The target is the outer membrane lipoprotein carrier protein LolA, from the Bacteroidota/Chlorobiota group.

Target sequence: MRTLSPPRFFALVLAAGVLFAGQASAQNADAVARRLQSKYANINTLAADFTQTAGGQTLRGQISVRDEAFRLQLPGQTLVTDGSTLWSYSESEEQVVIQDYDPSDVGFQIGQLFTDYLSVFRATGASRAKIGGVDHDVLALRPREAGSSVRDVTVYARSSDGVPTRIRVHDVNGATLAFDLKNVRLNPSLPASTFRFTAPRGTETVDLRG

Starting minibinder sequence: SNLALMAQIVKITYQVLFLILWGKAQKKIKKVNKDESLSEEEKKKKIKEIVKEHQERVMKVVKRMFGDFLNQ

Modelled complex:
């Protein structure tokens, strides 16, 4: 007389339940991801404080973006463009390098390799979290293709406007890259001078424009 | 064209790495600029090469972080 053990039957039911929940979570994550992308499309300018952490090292700075223009400010270093001219400045070297900027070149070629991030990542989960008392949608992303150097990405986006304020990337070797945005302003009024550089006195100018 | 979220993340990562790694390129540029054996035209050509090498170095780092994602 063979009896069915409750533990074996219960384990089978639990396993099936886990698989079903995972599938439903992925479908919900896709919907959340699409909703956040839709909200993000209405942002023309952005200004924020940021923190980047990689390999235990932390960098802090400010970023401003308007269309193809950006300003990236690190301690003693400035990278800024108005969309046509790029200034790379070092305070310690007392040097600015000026070059023609084409958004389709090296810095912009990266962006043009993507058409839709959901074409190269699948959303595997969605959840909620509070960061500094503010509601966030949390998206877990994994590469669709095997052999990627990226193991996973976690995106934390403010639920109200879809702005990503925290991003965690893990590579296949266990290294991490983290971005945090703070004091985020959406569609701020930024003067044109935000996207140009005026050299301090004593700065060596290296002009590579053609 | 509208940027996808990951494209913006990759773009910001490139810009940050460009600045973090820039110091080596700037030292090379300063050395070229002080070389009195070079004409101004030769200096400009050499400095453009240094900048291009820097951009390629940064792109290699970015590709290692985002690998097949960038090559699709």
């Amino acid at each position: 007389m063979r009896t069915l053990s409750p533990p074996r039957f219960f384990a089978l039911v639990l396993a099936a339940g886990v698989l079903f929940a995972g599938q439903a979570s992925a479908q919900n994550a896709d919907a959340v991801a699409r909703r956040l992308q839709s909200k993000y499309a209405n942002i023309n300018t952005l200004a924020a404080d940021f923190t980047q952490t990689a390999g235990g090292q932390t960098l802090r700075g400010q970023i401003s973006v308007r269309d193809e223009a950006f300003r990236l400010q690190l301690p003693g270093q400035t990278l800024v463009t108005d969309g046509s001219t790029l200034w790379s400045y070092s305070e310690s070297e007392e040097q600015v390098v000026i070059q023609d900027y084409d958004p389709s070149d090296v810095g912009f070629q990266i962006g043009q390799l993507f058409t839709d991030y959901l074409s190269v990542f699948r959303a595997t989960g969605a959840s909620r979290a509070k960061i500094g008392g503010v509601d966030h949608d949390v998206l877990a992303l994994r590469p669709r293709e095997a052999g990627s150097s990226v193991r996973d990405v976690t995106v934390y986006a403010r639920s109200s406007d879809g702005v990503p304020t925290r991003i965690r990337v893990h590579d296949v070797n266990g290294a991490t890259l983290a971005f945090d945005l703070k004091n985020v302003r959406l569609n701020p009024s930024l003067p044109a001078s935000t996207f140009r550089f005026t050299a301090p006195r004593g700065t060596e100018t290296v002009d590579l424009r053609g | 064209s509208n940027l996808a979220l990951m494209a913006q993340i990759v773009k910001i990562t490139y810009q940050v790495l460009f600045l973090i790694l820039w110091g080596k390129a700037q030292k090379k540029i300063k050395k070229v600029n002080k070389d009195e054996s070079l004409s101004e035209e030769e200096k400009k050509k050499k400095i453009k090469e240094i900048v291009k090498e820097h951009q390629e170095r940064v792109m290699k780092v970015v590709k290692r972080m985002f690998g097949d994602f960038l090559n699709q």

All structures and binding outcomes here are computed predictions, with no affinity measurements behind them.

## Mutant 1

With A4E, I12F, Q15N and F69G, the modelled interface improved greatly, and this mutant became the running best. In the binder's first helix, F12 kept isoleucine's contact with target F179 and added F50, while N15 kept target F70 and added L79. Position 4 had no lasting partner before or after. In a binder loop, G69 traded packing against target F114, V120 and F121 for a hydrogen bond between its backbone and that of G147. The binder also moved, and no single change could be credited from this comparison.

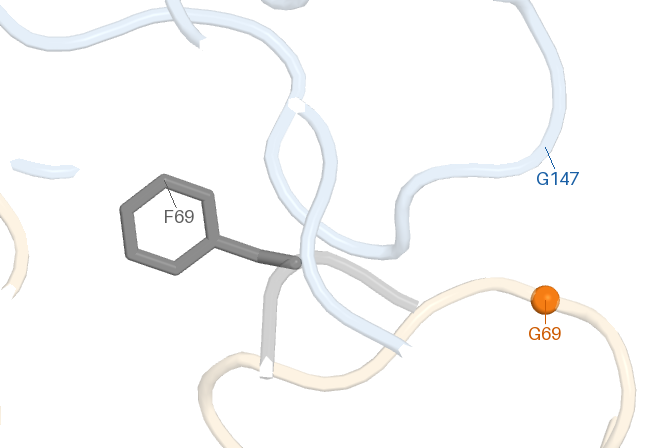
F69G near target G147, with the old binder overlaid on the new pose, the old side chain in gray, the new residue in orange and the target in blue. The close-ups each come from a single predicted structure, whose polar contacts are dashed; some don't hold up in repeat predictions, and the text doesn't count them.

## Mutant 2

M59I, in the second helix, left predicted affinity about level. Methionine had rested against target Q109, whereas isoleucine met L113. As the binder repositioned, its F12 gained target I63 but its M6 lost target F121, among other exchanges that may have cancelled out. The change was not kept.

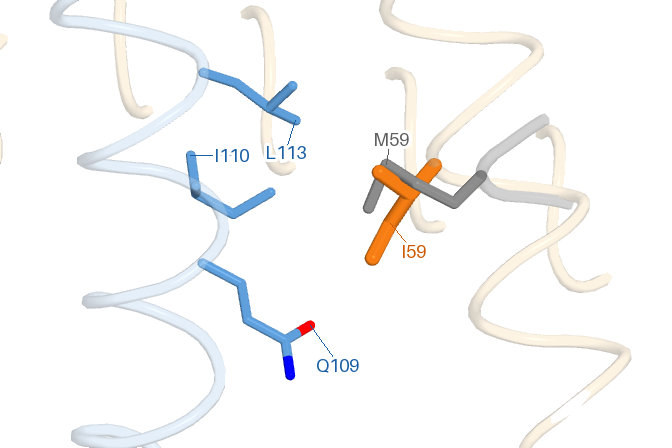
M59I with target Q109, I110 and L113.

## Mutant 3

Together, L5K, Q8H, F12I and F66N were predicted to destabilize the complex severely and were discarded. Lysine at binder position 5 lost leucine's contacts with target A16 and L141, and N66 gave up target L118, merely grazing S149. In the altered pose, binder H8 gained a hydrogen bond to target D116, while I12 kept target F179 but lost F50. Replacing two hydrophobic side chains with polar ones may have outweighed the new contacts.

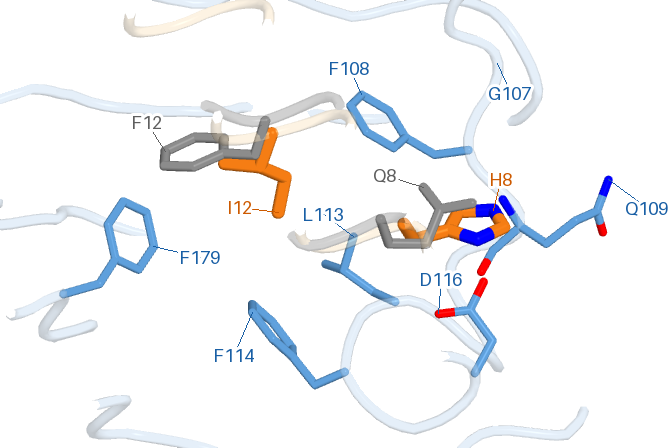
Q8H and F12I with target F108, L113, D116 and F179.

## Mutant 4

Predicted affinity decreased with L19Q, so leucine stayed. Midway along the binder's first helix, it had nestled among target L72, L74, Q77, T78 and L79. Glutamine hydrogen-bonded to target Q77 and the Y89 backbone but lost L72. Those bonds probably did not repay the cost of moving an amide out of water into a leucine-rich patch.

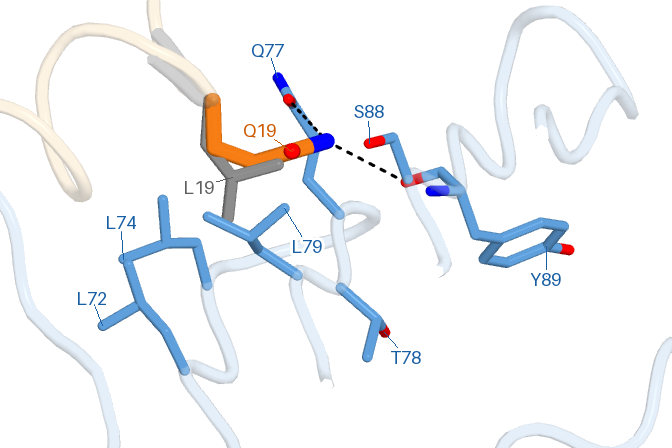
L19Q with target L72, L74, Q77, L79 and Y89.

## Mutant 5

The mutant carrying I9W, V10I, K11V and V51I underperformed the running best by a wide margin in silico and was dropped. Binder W9 retained target I167 and F179 and added L113 and F114, but positions 10 and 11 both lost target I110. In the second helix, I51 pressed closer to target Q99. The bulky tryptophan may have driven the accompanying movement of the binder, although it was never tested alone.

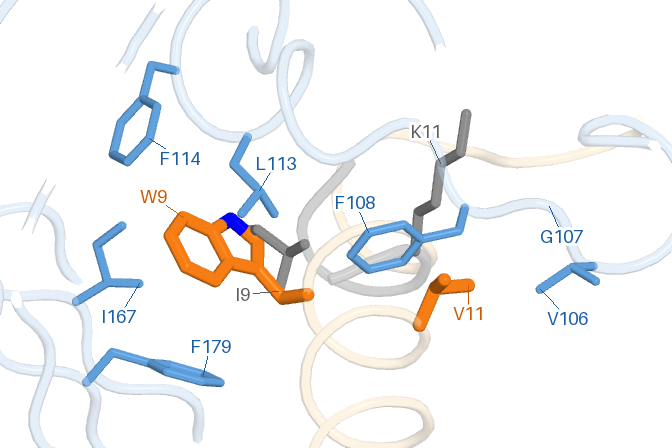
I9W and K11V with target F108, L113, F114, I167 and F179.

## Mutant 6

After N15W, W22T, M65Y and G69Y, the modelled interface deteriorated sharply, and none was retained. Binder W15 extended to target L86, Y101 and V106, Y69 reached target V120 and F121, and Y65 stayed against target L177. However, the small T22 lost tryptophan's snug fit on target S88 and V97, and the repositioned binder lost the hydrogen bond from its Q26 to target S90. New packing in one place need not offset losses in another.

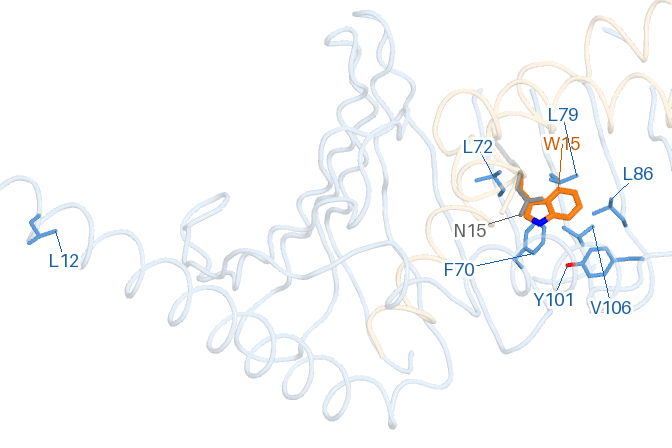
N15W with target F70, L79, L86, Y101 and V106.

## Mutant 7

I20A was predicted to stabilize the complex and joined the running best. Alanine in the first helix touched target L59 just as isoleucine had, while binder L5 lost target A16. The contacts do not explain the gain, though alanine's small size or strong preference for helices might.

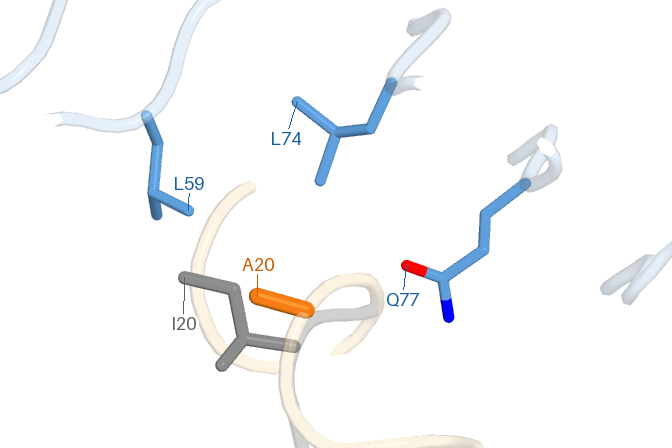
I20A with target L59, L74 and Q77.

## Mutant 8

F12W, A20M, W22V and K44L brought a large decrease in predicted affinity and were set aside. Binder W12 held target F50 and F179 but exchanged F9 and I63 for L181, while M20 remained on target L59. Binder V22 lost target S88 and V97, and L44 could not make lysine's hydrogen bond to the target R209 backbone. Shrinking W22 had again accompanied a steep decline, which suggests, without proving, that its broad ring matters.

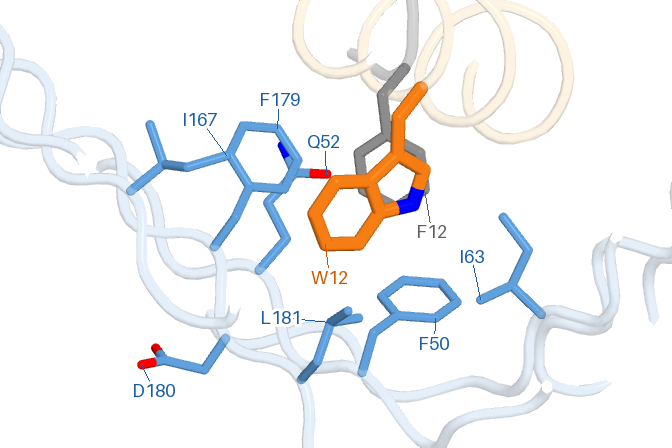
F12W with target F50, I63, F179 and L181.

## Mutant 9

The reversion E4A made no appreciable difference in silico, and E4 stayed. Neither side chain engaged the target steadily from this spot early in the first helix, so A4E had probably been a passenger in mutant 1.

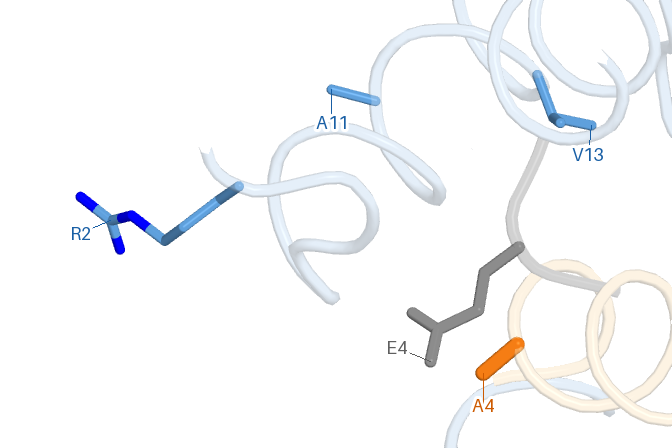
E4A with target R2, A11 and V13.

## Mutant 10

Combining M6I, N15I, L19W and Q26G made the modelled interface deteriorate drastically, and the running best stood. The mutant could not be placed reliably, so its contacts are unknown. Previously, binder M6 had lain against target F114, F121 and V153, L19 had occupied the leucine-rich patch, and Q26 had hydrogen-bonded to target S90 and Q95. Binder N15 had made only light contact. Crowding by tryptophan or a helix loosened by glycine are possible causes.

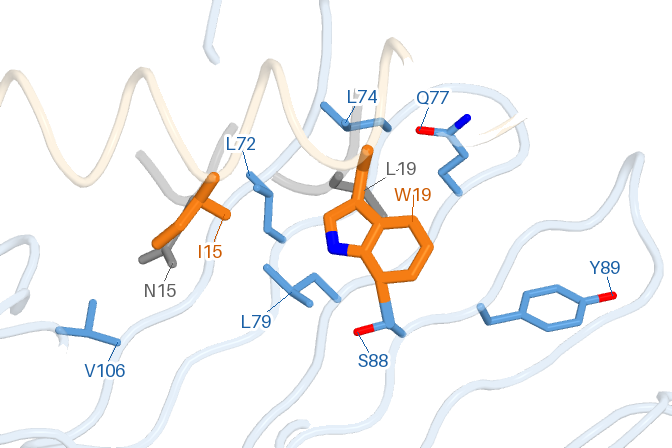
L19W and N15I with target L72, L74, Q77 and L79.

## Mutant 11

Predicted affinity held roughly steady with L5M, which was not adopted. Methionine in the first helix kept target L12 and L141 and swapped V155 for V13. This greasy surface appeared to accept either hydrophobic side chain.

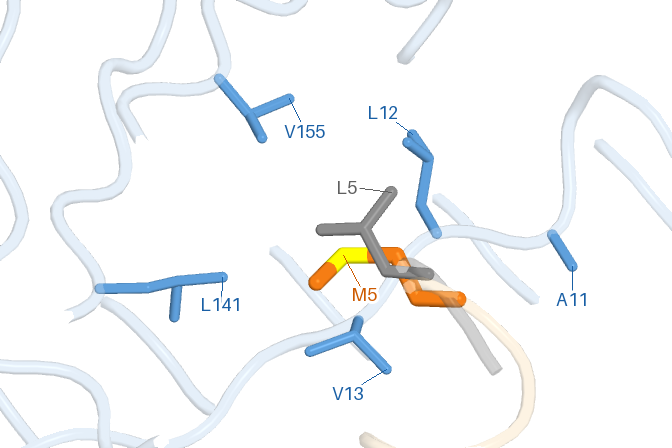
L5M with target L12, V13, L141 and V155.

## Mutant 12

The loop change G67R performed on a par with the running best in silico, and glycine remained. Its backbone hydrogen bond to target S149 gave way to glancing arginine contacts with Y117 and S149, and binder L3, M6 and A7 lost target F114. The contacts leave unclear why this cost so little.

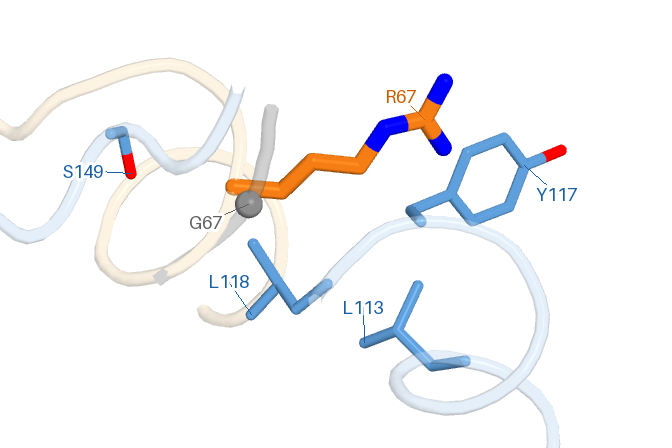
G67R with target Y117 and S149.

## Mutant 13

L17K, K48H, K63N and M65D were predicted to destabilize the complex greatly and were rejected. No trustworthy bound arrangement emerged. In the running best, binder K48 and K63 had leaned on target L208 and L113 respectively, while L17 and M65 only brushed the target. Lysine's long hydrocarbon stem can pack against leucine, so losing it may have hurt, as may the new charges at 17 and 65.

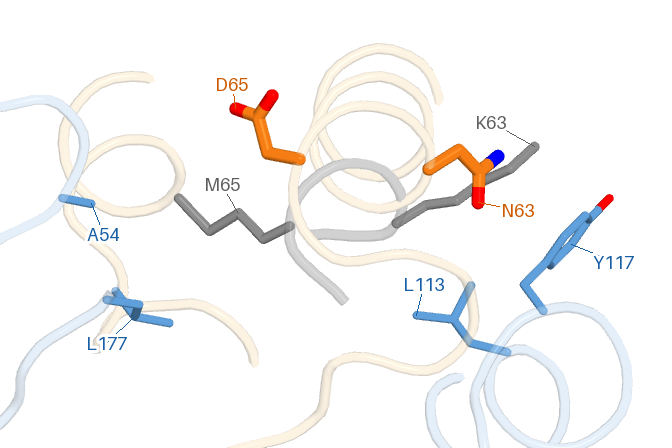
M65D and K63N overlaid on the earlier design's pose, with target A54, L113, Y117 and L177.

## Mutant 14

F18M underperformed in silico and was not carried forward. Phenylalanine in the first helix had covered target L79, whereas methionine found no stable partner. A rigid, flat ring seemingly held this strand surface better than a flexible chain.

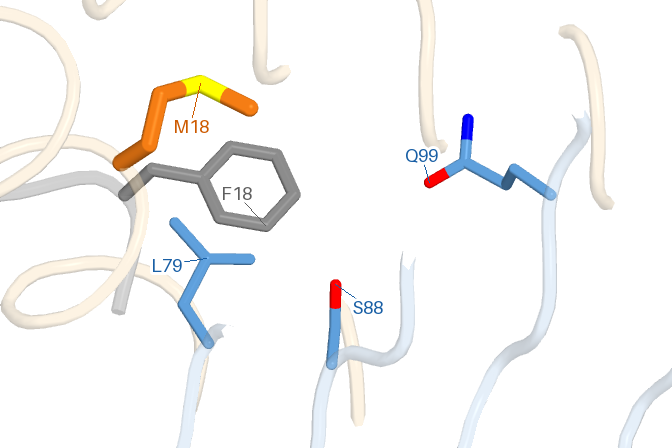
F18M with target L79, S88 and Q99.

## Mutant 15

With F12Q, predicted affinity decreased, so phenylalanine was retained. Glutamine kept only target F9, losing F50, I63 and F179. This lone change suggests that the hydrophobic cluster favors a nonpolar partner, consistent with I12F having contributed to mutant 1.

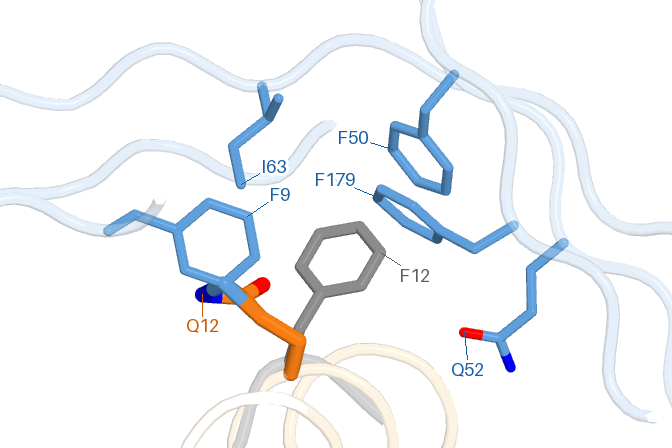
F12Q with target F9, F50, I63 and F179.

## Mutant 16

F66Y, at the end of the second helix, left predicted affinity essentially unchanged and was not kept. Tyrosine stayed on target L177 but exchanged L118 and V169 for A54 and a hydrogen bond to Q52. The new interactions may have balanced the lost hydrophobic packing.

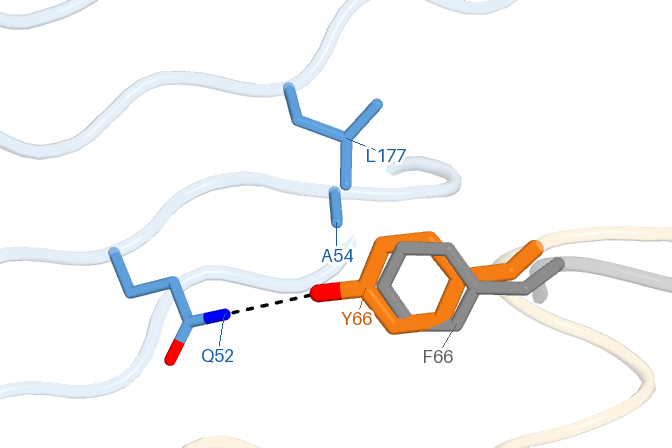
F66Y with target Q52, A54 and L177, with the old binder overlaid on the new pose.

## The final design

Mutant 7 was the overall best, carrying A4E, I12F, Q15N, I20A and F69G. It far outperformed the starting design in silico, and its interface was predicted with confidence.

Final sequence: SNLELMAQIVKFTYNVLFLALWGKAQKKIKKVNKDESLSEEEKKKKIKEIVKEHQERVMKVVKRMFGDGLNQ

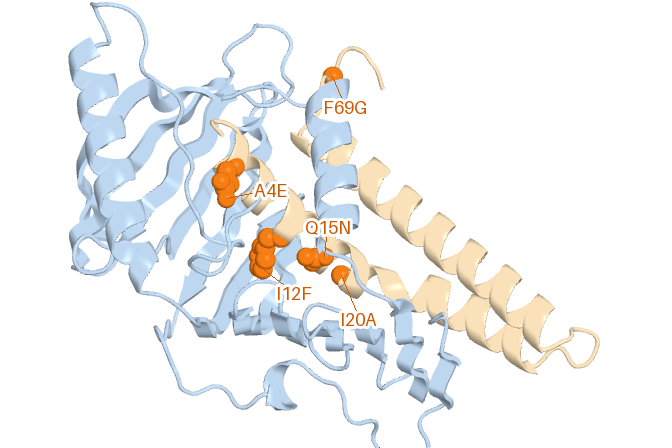
The final complex, with the target in pale blue, the binder in pale orange and side chains that differ from the start as orange spheres.

## What LolA wants from a binder

The predictions favor a first helix that lays hydrophobic side chains against the target's strands. The clearest evidence supports phenylalanine at binder position 12 against target F50, I63 and F179, phenylalanine at 18 against target L79, leucine at 19 in the leucine-rich patch, and a small alanine at 20 beside target L59.

Hydrophobic M6 and I9, aromatic W22 and hydrogen-bonding Q26 and K44 on the binder also look worth keeping, though they were changed only in groups. Binder positions 4, 5, 59, 66 and 67 each tolerated a single substitution.

The predictions argue against glutamine at 12 or 19, even when it adds hydrogen bonds, and against methionine at 18. More tentatively, they discourage shrinking W22 or introducing tryptophan at 9, 12, 15 or 19.